# Fitting a nanobody to the helices of a sigma factor

A glutamine sits between a greasy patch and a pair of glutamates on the helical surface of a sigma-70 family RNA polymerase sigma factor from the Terrabacteria group. That surface is our target, and the binder is a 125-residue nanobody (VHH). Every structure and binding effect described here comes from computation, and none from measurement.

The target sequence: MEDTELVERTKQGDVNAYAELVARYQEVAFRVAYQIAGLEADAEEAAQEAFIKAYYALGRFRPGAPWRPWLLRIVANEARNRRSASARRTGLALRAAEARASGDTALSPEVLVQARAQRAELLDAIHQLAEPDQLALTYRYFLDLSEEEMAAALDCARGTVKSRLSRALGRLREVMGVVQHG

The starting nanobody: DVQLVESGGGLVNPGGSLRLSCAASGRFIIFFSTGWFRQAPGKEREFVVAINWVGRTLDAVSLEGRFTISRDNAKNTVYLQINSLRPEDTAVYYCASINGSRLRFKNEDSGKLYWGQGTLVTVSS

The two are predicted to dock like this:
Amino acid sequence: MEDTELVERTKQGDVNAYAELVARYQEVAFRVAYQIAGLEADAEEAAQEAFIKAYYALGRFRPGAPWRPWLLRIVANEARNRRSASARRTGLALRAAEARASGDTALSPEVLVQARAQRAELLDAIHQLAEPDQLALTYRYFLDLSEEEMAAALDCARGTVKSRLSRALGRLREVMGVVQHG
Amino acid sequence: DVQLVESGGGLVNPGGSLRLSCAASGRFIIFFSTGWFRQAPGKEREFVVAINWVGRTLDAVSLEGRFTISRDNAKNTVYLQINSLRPEDTAVYYCASINGSRLRFKNEDSGKLYWGQGTLVTVSS
């Protein structure tokens, strides 16, 4: 069943349709929240709250628009809120390794096996970057969002997506030890 | 706020079956985790089984799969099916809202849960 149909059924009061959207997207939501919040418990709570907020905001969701980038914007906001609260509580900013999370499932199994050594090195480098750069690279290269979808997920203009990706790639190359002539 | 009301308890013969209900109000059950706990006379409250907000379940290994949790989203109700009842299953059964975690339950989290008032199950000897 298409996301659009599940959203419309949910608007009509079909709670089982929304449970299907949750089942479909909870792992992606958790992964994005974890990348921002850095703690498993904070990421789980951010993802759950994002689905609750999305449910009560469905009346304002544009018919036919892609569900995933809209949800991911809400997820990111919730994860940032919880990261800020956690930082005040601990007084420390801790970076979480991505090593235990499974990779992006957008690629075929054979490509994923061959790419895993390069992906692991790439993920380690991405984790050293500031969060906005991490999200831009994750959305484009691990979740395979289009520029339009990224604009929605990042809540920015489509033209801004290109400049953010360019800057994030530049910073990634610096972390990986690649010298740029520019 | 969530409010939980258990029902379906009663007197049953050994080897029988019983289905308990946990009716929720205030929030939809798809937005929180729900667990079943029990307390026999003179014993501490113990975990039985839980269902998380995405619908995955976890049961206590010591209960040998005799206890099954399910939910009905349209009725906003969580169920506990108890099969092959034994006299040692006699207890007050509570449902609780489980804070934030998918399938995780820890005894130290007990004070962070929202509890129903309980329903008594008595298995005759």

Residues are numbered sequentially along each chain, not by an antibody scheme. In the starting model, the nanobody's first binding loop, CDR1, lays Phe28, Ile30 and Phe31 across the greasy patch. From CDR2, Trp53 meets the target's Val22, Ala47, Gln48 and Phe51, while Arg56 forms a salt bridge with its Glu27. Each candidate mutates the best design so far and is compared with it.

## 1. I30S

Ile30 in CDR1 rests against the target's Val15 and Tyr18. Would I30S hurt how the binder sticks?

Yes, it's predicted to hurt badly. The model no longer places the nanobody with confidence. Serine is small and polar, so it probably cannot cover the nonpolar surface that isoleucine does.

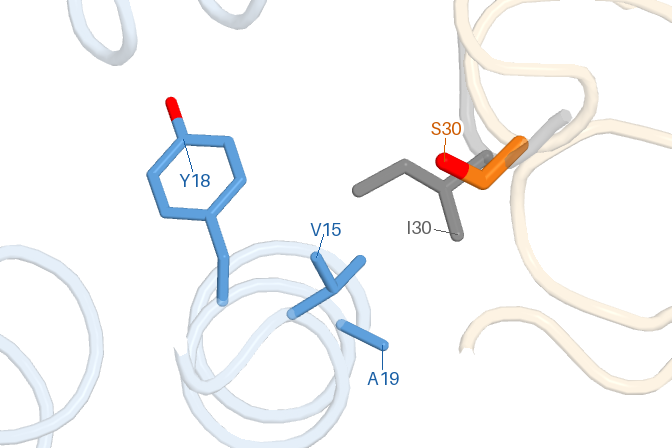
I30S laid onto the earlier pose near the target's Val15, Tyr18 and Ala19, with the old side chain gray, the new one orange and target residues blue. The close-ups each come from a single predicted structure, whose polar contacts are dashed; a bond that most other predictions lack is treated as absent in the text.

## 2. F28S

Phe28, in the same loop, lies against the target's Val15 and Tyr55. Does F28S strengthen predicted binding?

No, predicted binding gets much weaker, and no reliable pose emerges. Trading a broad ring for a short hydroxyl side chain likely removes useful hydrophobic contact.

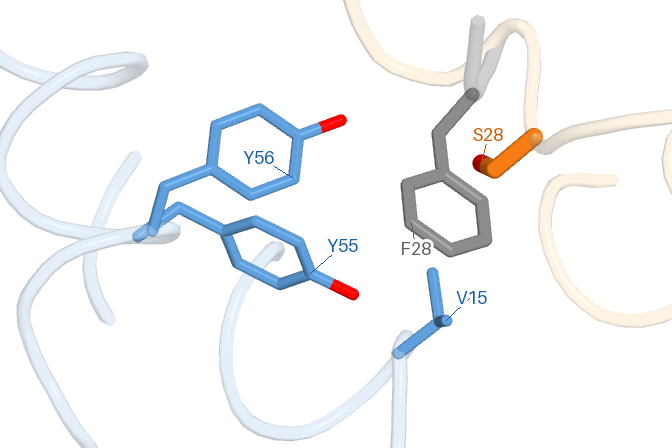
F28S beside the target's Val15, Tyr55 and Tyr56.

## 3. F31Y

Phe31 in CDR1 nestles among the target's Tyr18, Ile52, Tyr55 and Tyr56, and its backbone hydrogen-bonds to Gln48. Does F31Y weaken the modelled interaction?

Yes, it weakens it sharply, leaving the binder's placement uncertain. Tyrosine adds only a hydroxyl, which suggests this pocket is particular about shape or polarity.

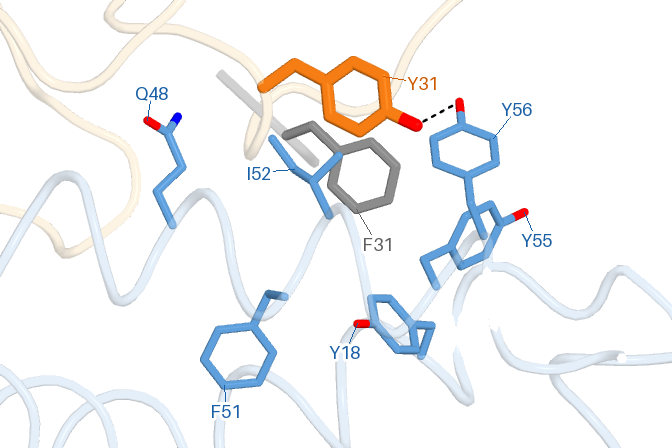
F31Y among the target's Tyr18, Gln48, Ile52 and Tyr55.

## 4. F31Y and R104F

This candidate pairs the same change at Phe31 with one at Arg104, a CDR3 residue that has no lasting target contact. Would F31Y with R104F hurt binding?

Yes, a large loss is predicted, again without a trustworthy pose. F31Y does that alone, so all we learn about R104F is that it offers no rescue.

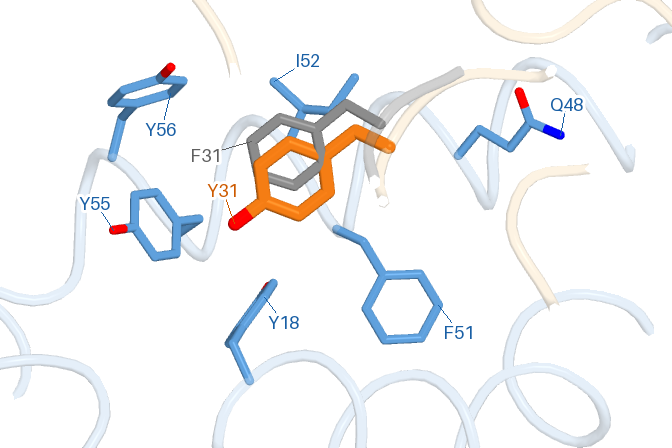
F31Y from this pair, with the target's Tyr18, Ile52 and Tyr55.

## 5. F32P and G100V

Phe32 in CDR1 and Gly100 in CDR3 each just graze the target's Gln48. Do F32P and G100V strengthen the modelled complex?

No, predicted binding gets far weaker and the pose becomes unreliable. Proline restricts the backbone, and valine cannot adopt many of glycine's angles. Either could distort its loop, and this candidate cannot separate them.

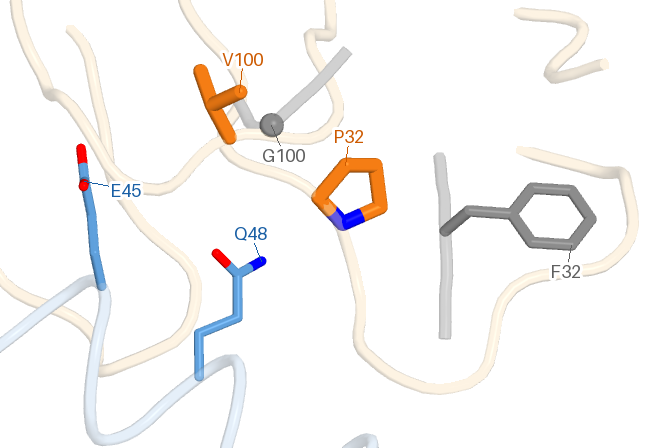
F32P and G100V near the target's Glu45 and Gln48.

## 6. F31T

Back to the binder's Phe31, with its ring among the target's Tyr18, Ile52, Tyr55 and Tyr56. Does F31T weaken the computed interaction?

Yes, severely, and the model finds no convincing placement. Threonine is probably too short and polar to fill the space that the ring leaves.

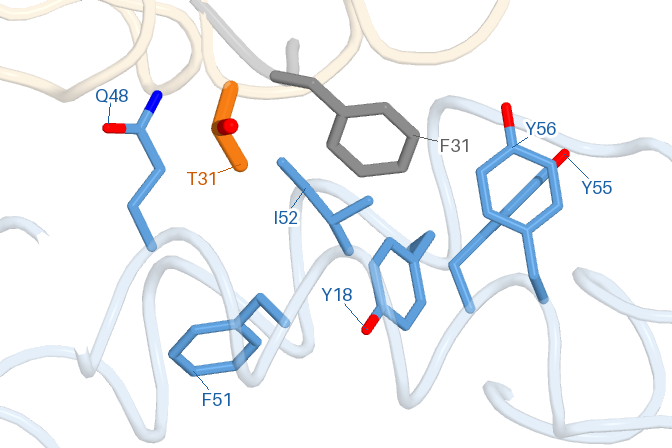
F31T laid onto the earlier pose among the target's Tyr18, Ile52 and Tyr55.

## 7. I30H and R104D

The binder's Ile30 covers the target's Val15 and Tyr18, while its Arg104 has no steady partner there. Would I30H with R104D hurt how it sticks?

Yes, it's predicted to hurt a great deal, and the pose is in doubt. Histidine, like serine, brings polarity to a greasy spot, although the charge reversal at 104 could also be responsible.

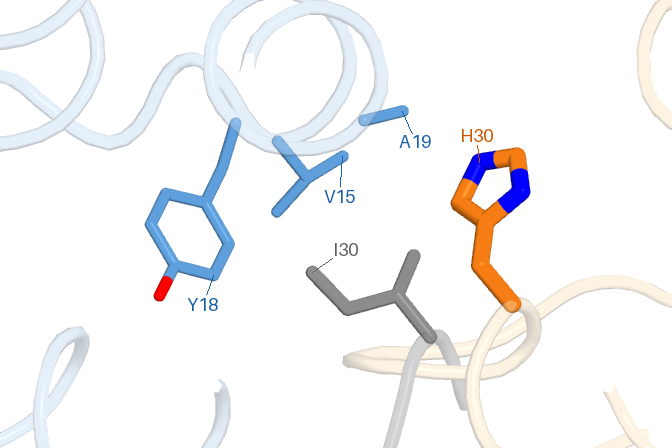
I30H beside the target's Val15, Tyr18 and Ala19.

## 8. F28W and F31M

The binder's Phe28 and Phe31 share the target's Tyr55, with the first also reaching Val15 and the second Tyr18, Ile52 and Tyr56. Do F28W and F31M strengthen predicted binding?

No, it falls steeply, with no dependable pose. Both replacements are hydrophobic, so greasiness alone seems insufficient. The larger tryptophan, the flexible methionine or both may fit poorly.

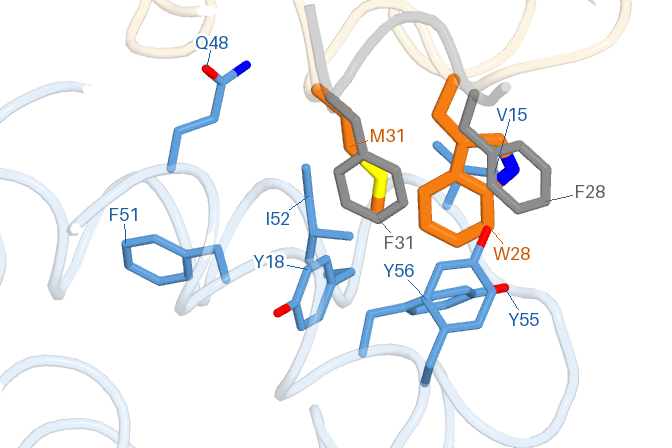
F28W and F31M with the target's Val15, Tyr18, Ile52 and Tyr55.

## 9. R27P

Arg27 in CDR1 only brushes the target's Ile52. Does R27P weaken the modelled interaction?

Yes, greatly, and the binder's position becomes uncertain. So slight a contact hardly explains this. Proline may instead bend the loop that presents Phe28, Ile30 and Phe31. The starting nanobody remains the best design so far.

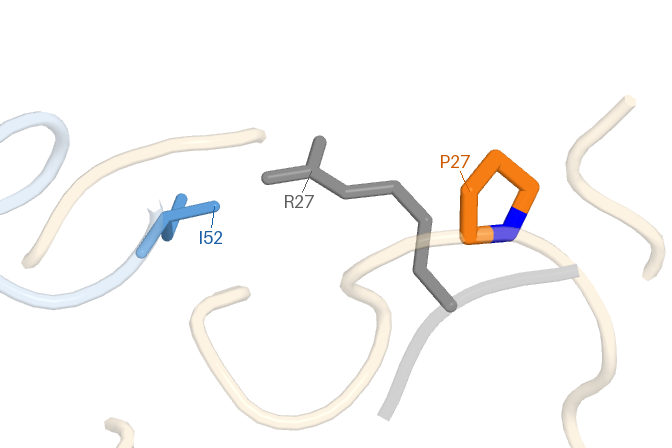
R27P laid onto the earlier pose beside the target's Ile52.

## 10. L103G

Leu103 in CDR3 makes no sustained contact with the target. Would L103G hurt binding?

No, it should actually help, according to the model. Gly103 makes no sustained contact either, so the contacts don't explain the gain. Perhaps glycine lets the loop settle more comfortably. L103G is carried forward.

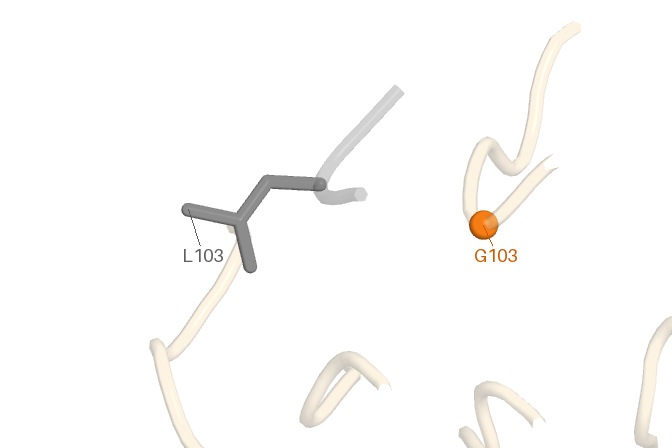
L103G with the old binder laid onto the new pose and no target residue close enough to draw.

## 11. S101D

Ser101 in CDR3 now sits against the target's Gln48. Does S101D strengthen the binder's predicted hold?

No, predicted binding stays about the same. Asp101 only skims the target's Glu44, while the binder's Val54 gains contact with Val22. A small acid seems tolerable here but finds no useful partner, and Ser101 stays.

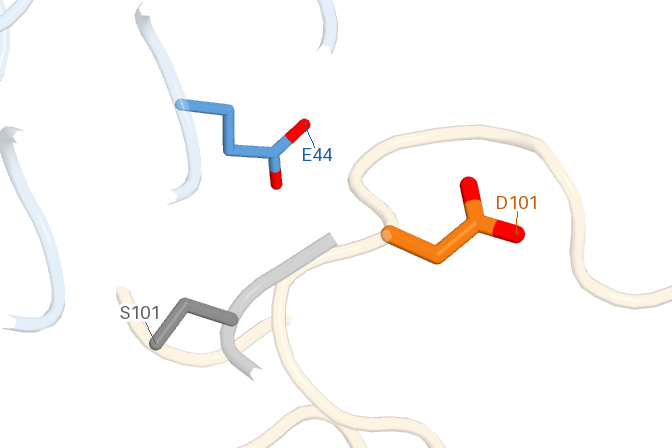
S101D near the target's Glu44, with the old binder laid onto the new pose.

## 12. I98E

Ile98 in CDR3 has no consistent contact with the target. Does I98E weaken the computed interaction?

No, the interaction is predicted to tighten. Glu98 hydrogen-bonds to the target's Gln48, and the binder's Phe32 settles against Ile52. A carboxylate is a good acceptor for a glutamine's amide hydrogens, which plausibly accounts for the gain. I98E joins L103G in the best design so far.

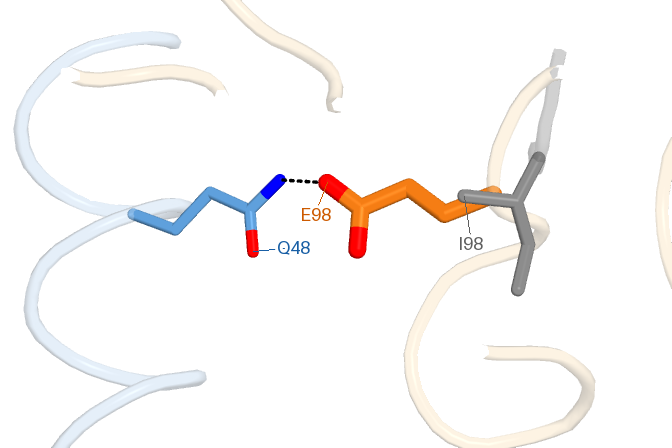
I98E beside the target's Gln48.

## 13. F31Y with the new CDR3

In this design, the binder's Phe31 contacts the target's Tyr18, Ile52 and Tyr55 and keeps its backbone bond to Gln48. Would F31Y hurt here?

Yes, it's predicted to hurt badly. This time there is a pose to inspect, and Tyr31 keeps all those contacts, so they don't explain the loss. One possibility is that burying the hydroxyl carries a cost that nothing repays.

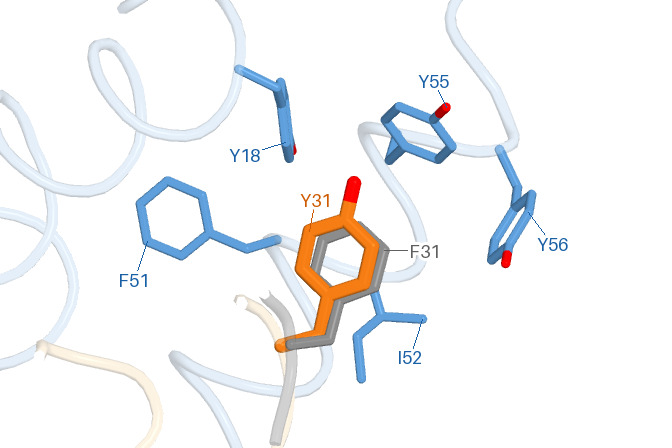
F31Y among the target's Tyr18, Phe51, Ile52 and Tyr55.

## 14. F31W and R104Y

The binder's Phe31 occupies that same pocket, and its Arg104 now forms a salt bridge with the target's Glu45. Do F31W and R104Y strengthen predicted binding?

No, it gets far weaker. Trp31 keeps the pocket contacts and adds the target's Phe51, but Tyr104 loses the salt bridge. Elsewhere the binder's Ile30, Val54 and Arg56 engage Ala19, Val22 and Glu27, while its Phe28, Phe32 and Trp53 let go of Val15, Ile52 and Ala47. The bigger ring may shift the whole interface, though the lost charge pair could matter too.

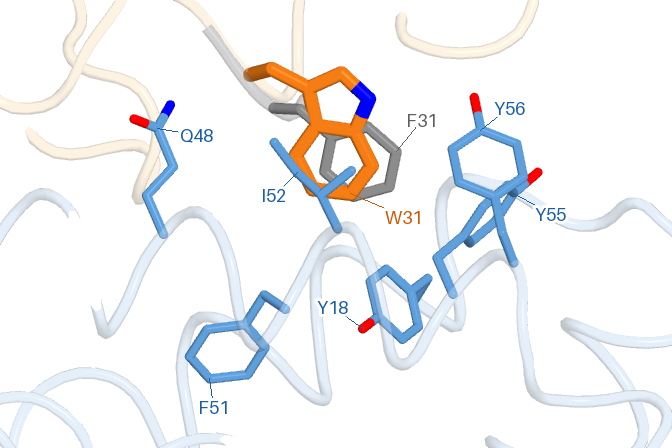
F31W among the target's Tyr18, Phe51, Ile52 and Tyr55.

## 15. R56K

In the best design so far, Arg56 of CDR2 makes only glancing contact with the target's Glu27. Does R56K weaken the modelled interaction?

No, it is essentially unaffected in the prediction. Lys56 keeps the positive charge but has no steady partner. Probably there was little to lose, and Arg56 stays.

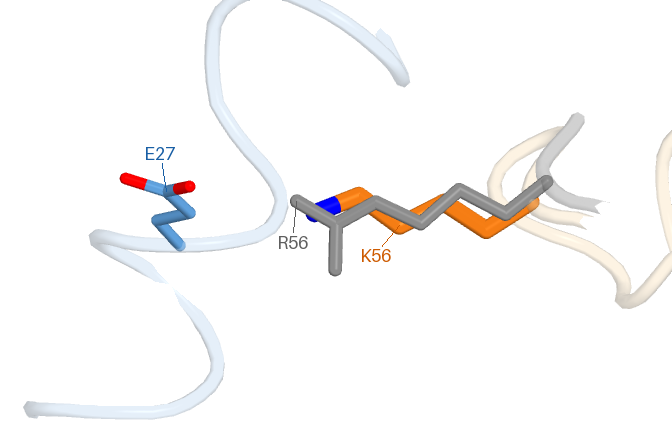
R56K near the target's Glu27.

## 16. S101Y

The binder's Ser101 now leans on the target's Glu45. Would S101Y hurt how it sticks?

Yes, it's predicted to hurt. Tyr101 finds no lasting contact, and both gains from I98E disappear: Glu98's bond to the target's Gln48 and Phe32's contact with its Ile52. Since the smaller aspartate was tolerated earlier, bulk is the likely problem. The mutation is dropped.

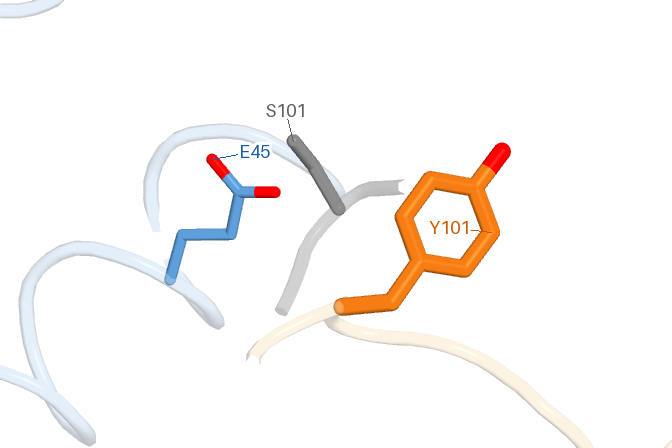
S101Y near the target's Glu45.

## 17. F28L and F32Y

In CDR1, Phe28 touches the target's Val15 and Tyr55, and Phe32 touches its Ile52. Do F28L and F32Y strengthen predicted binding?

Yes, predicted binding improves, and both are kept. Leu28 holds on to Tyr55 but gives up Val15, while Tyr32 stays against Ile52. Leucine preserves the nonpolar character that serine lacked, which may be why it is accepted. The contacts don't explain the gain, however, and neither mutation can claim it alone.

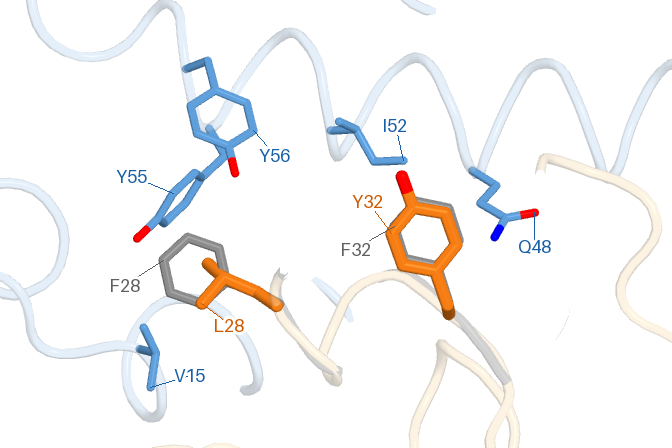
F28L and F32Y with the target's Val15, Gln48, Ile52 and Tyr55.

## The resulting design

The best design overall carries F28L, F32Y, I98E and L103G. It is predicted to bind far better than the starting nanobody, and its interface is modelled with confidence.

Its sequence: DVQLVESGGGLVNPGGSLRLSCAASGRLIIFYSTGWFRQAPGKEREFVVAINWVGRTLDAVSLEGRFTISRDNAKNTVYLQINSLRPEDTAVYYCASENGSRGRFKNEDSGKLYWGQGTLVTVSS

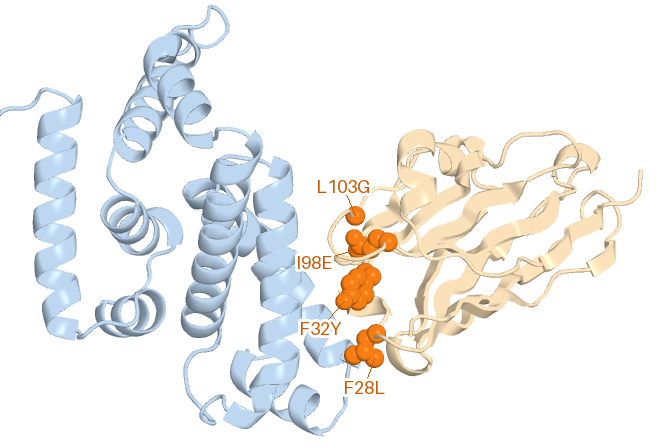
The whole final complex, with the target pale blue, the binder pale orange and the side chains that differ from the start as orange spheres.

## What this target wants

The predictions favor a closely fitted hydrophobic CDR1. Binder position 31 wants phenylalanine among the target's Tyr18, Ile52, Tyr55 and Tyr56, as every candidate that replaced it fared far worse. Position 30 suits isoleucine against Val15 and Tyr18. Position 28 needs a nonpolar side chain on Tyr55, and leucine serves when paired with tyrosine at 32, whose ring meets Ile52.

In CDR2, Trp53 spans the target's Val22, Glu44, Ala47, Gln48 and Phe51 and hydrogen-bonds to Glu44, with Val54 alongside on Val22 and Gln26. Framework residue Asn73 hydrogen-bonds to the target's Asn16. These three binder residues were never varied, so their importance is inferred from contacts alone. Arg56 pairs with the target's Glu27 in the final model, though lysine did about as well.

In CDR3, the predictions favor glutamate at 98, a small residue at 101 and glycine at 103. They argue against polar side chains at 28 and 30, bulk at 101 and proline in CDR1. The target's Gln48 ties the site together, and the favored design gives it two hydrogen-bond partners: the backbone of Phe31 and the side chain of Glu98.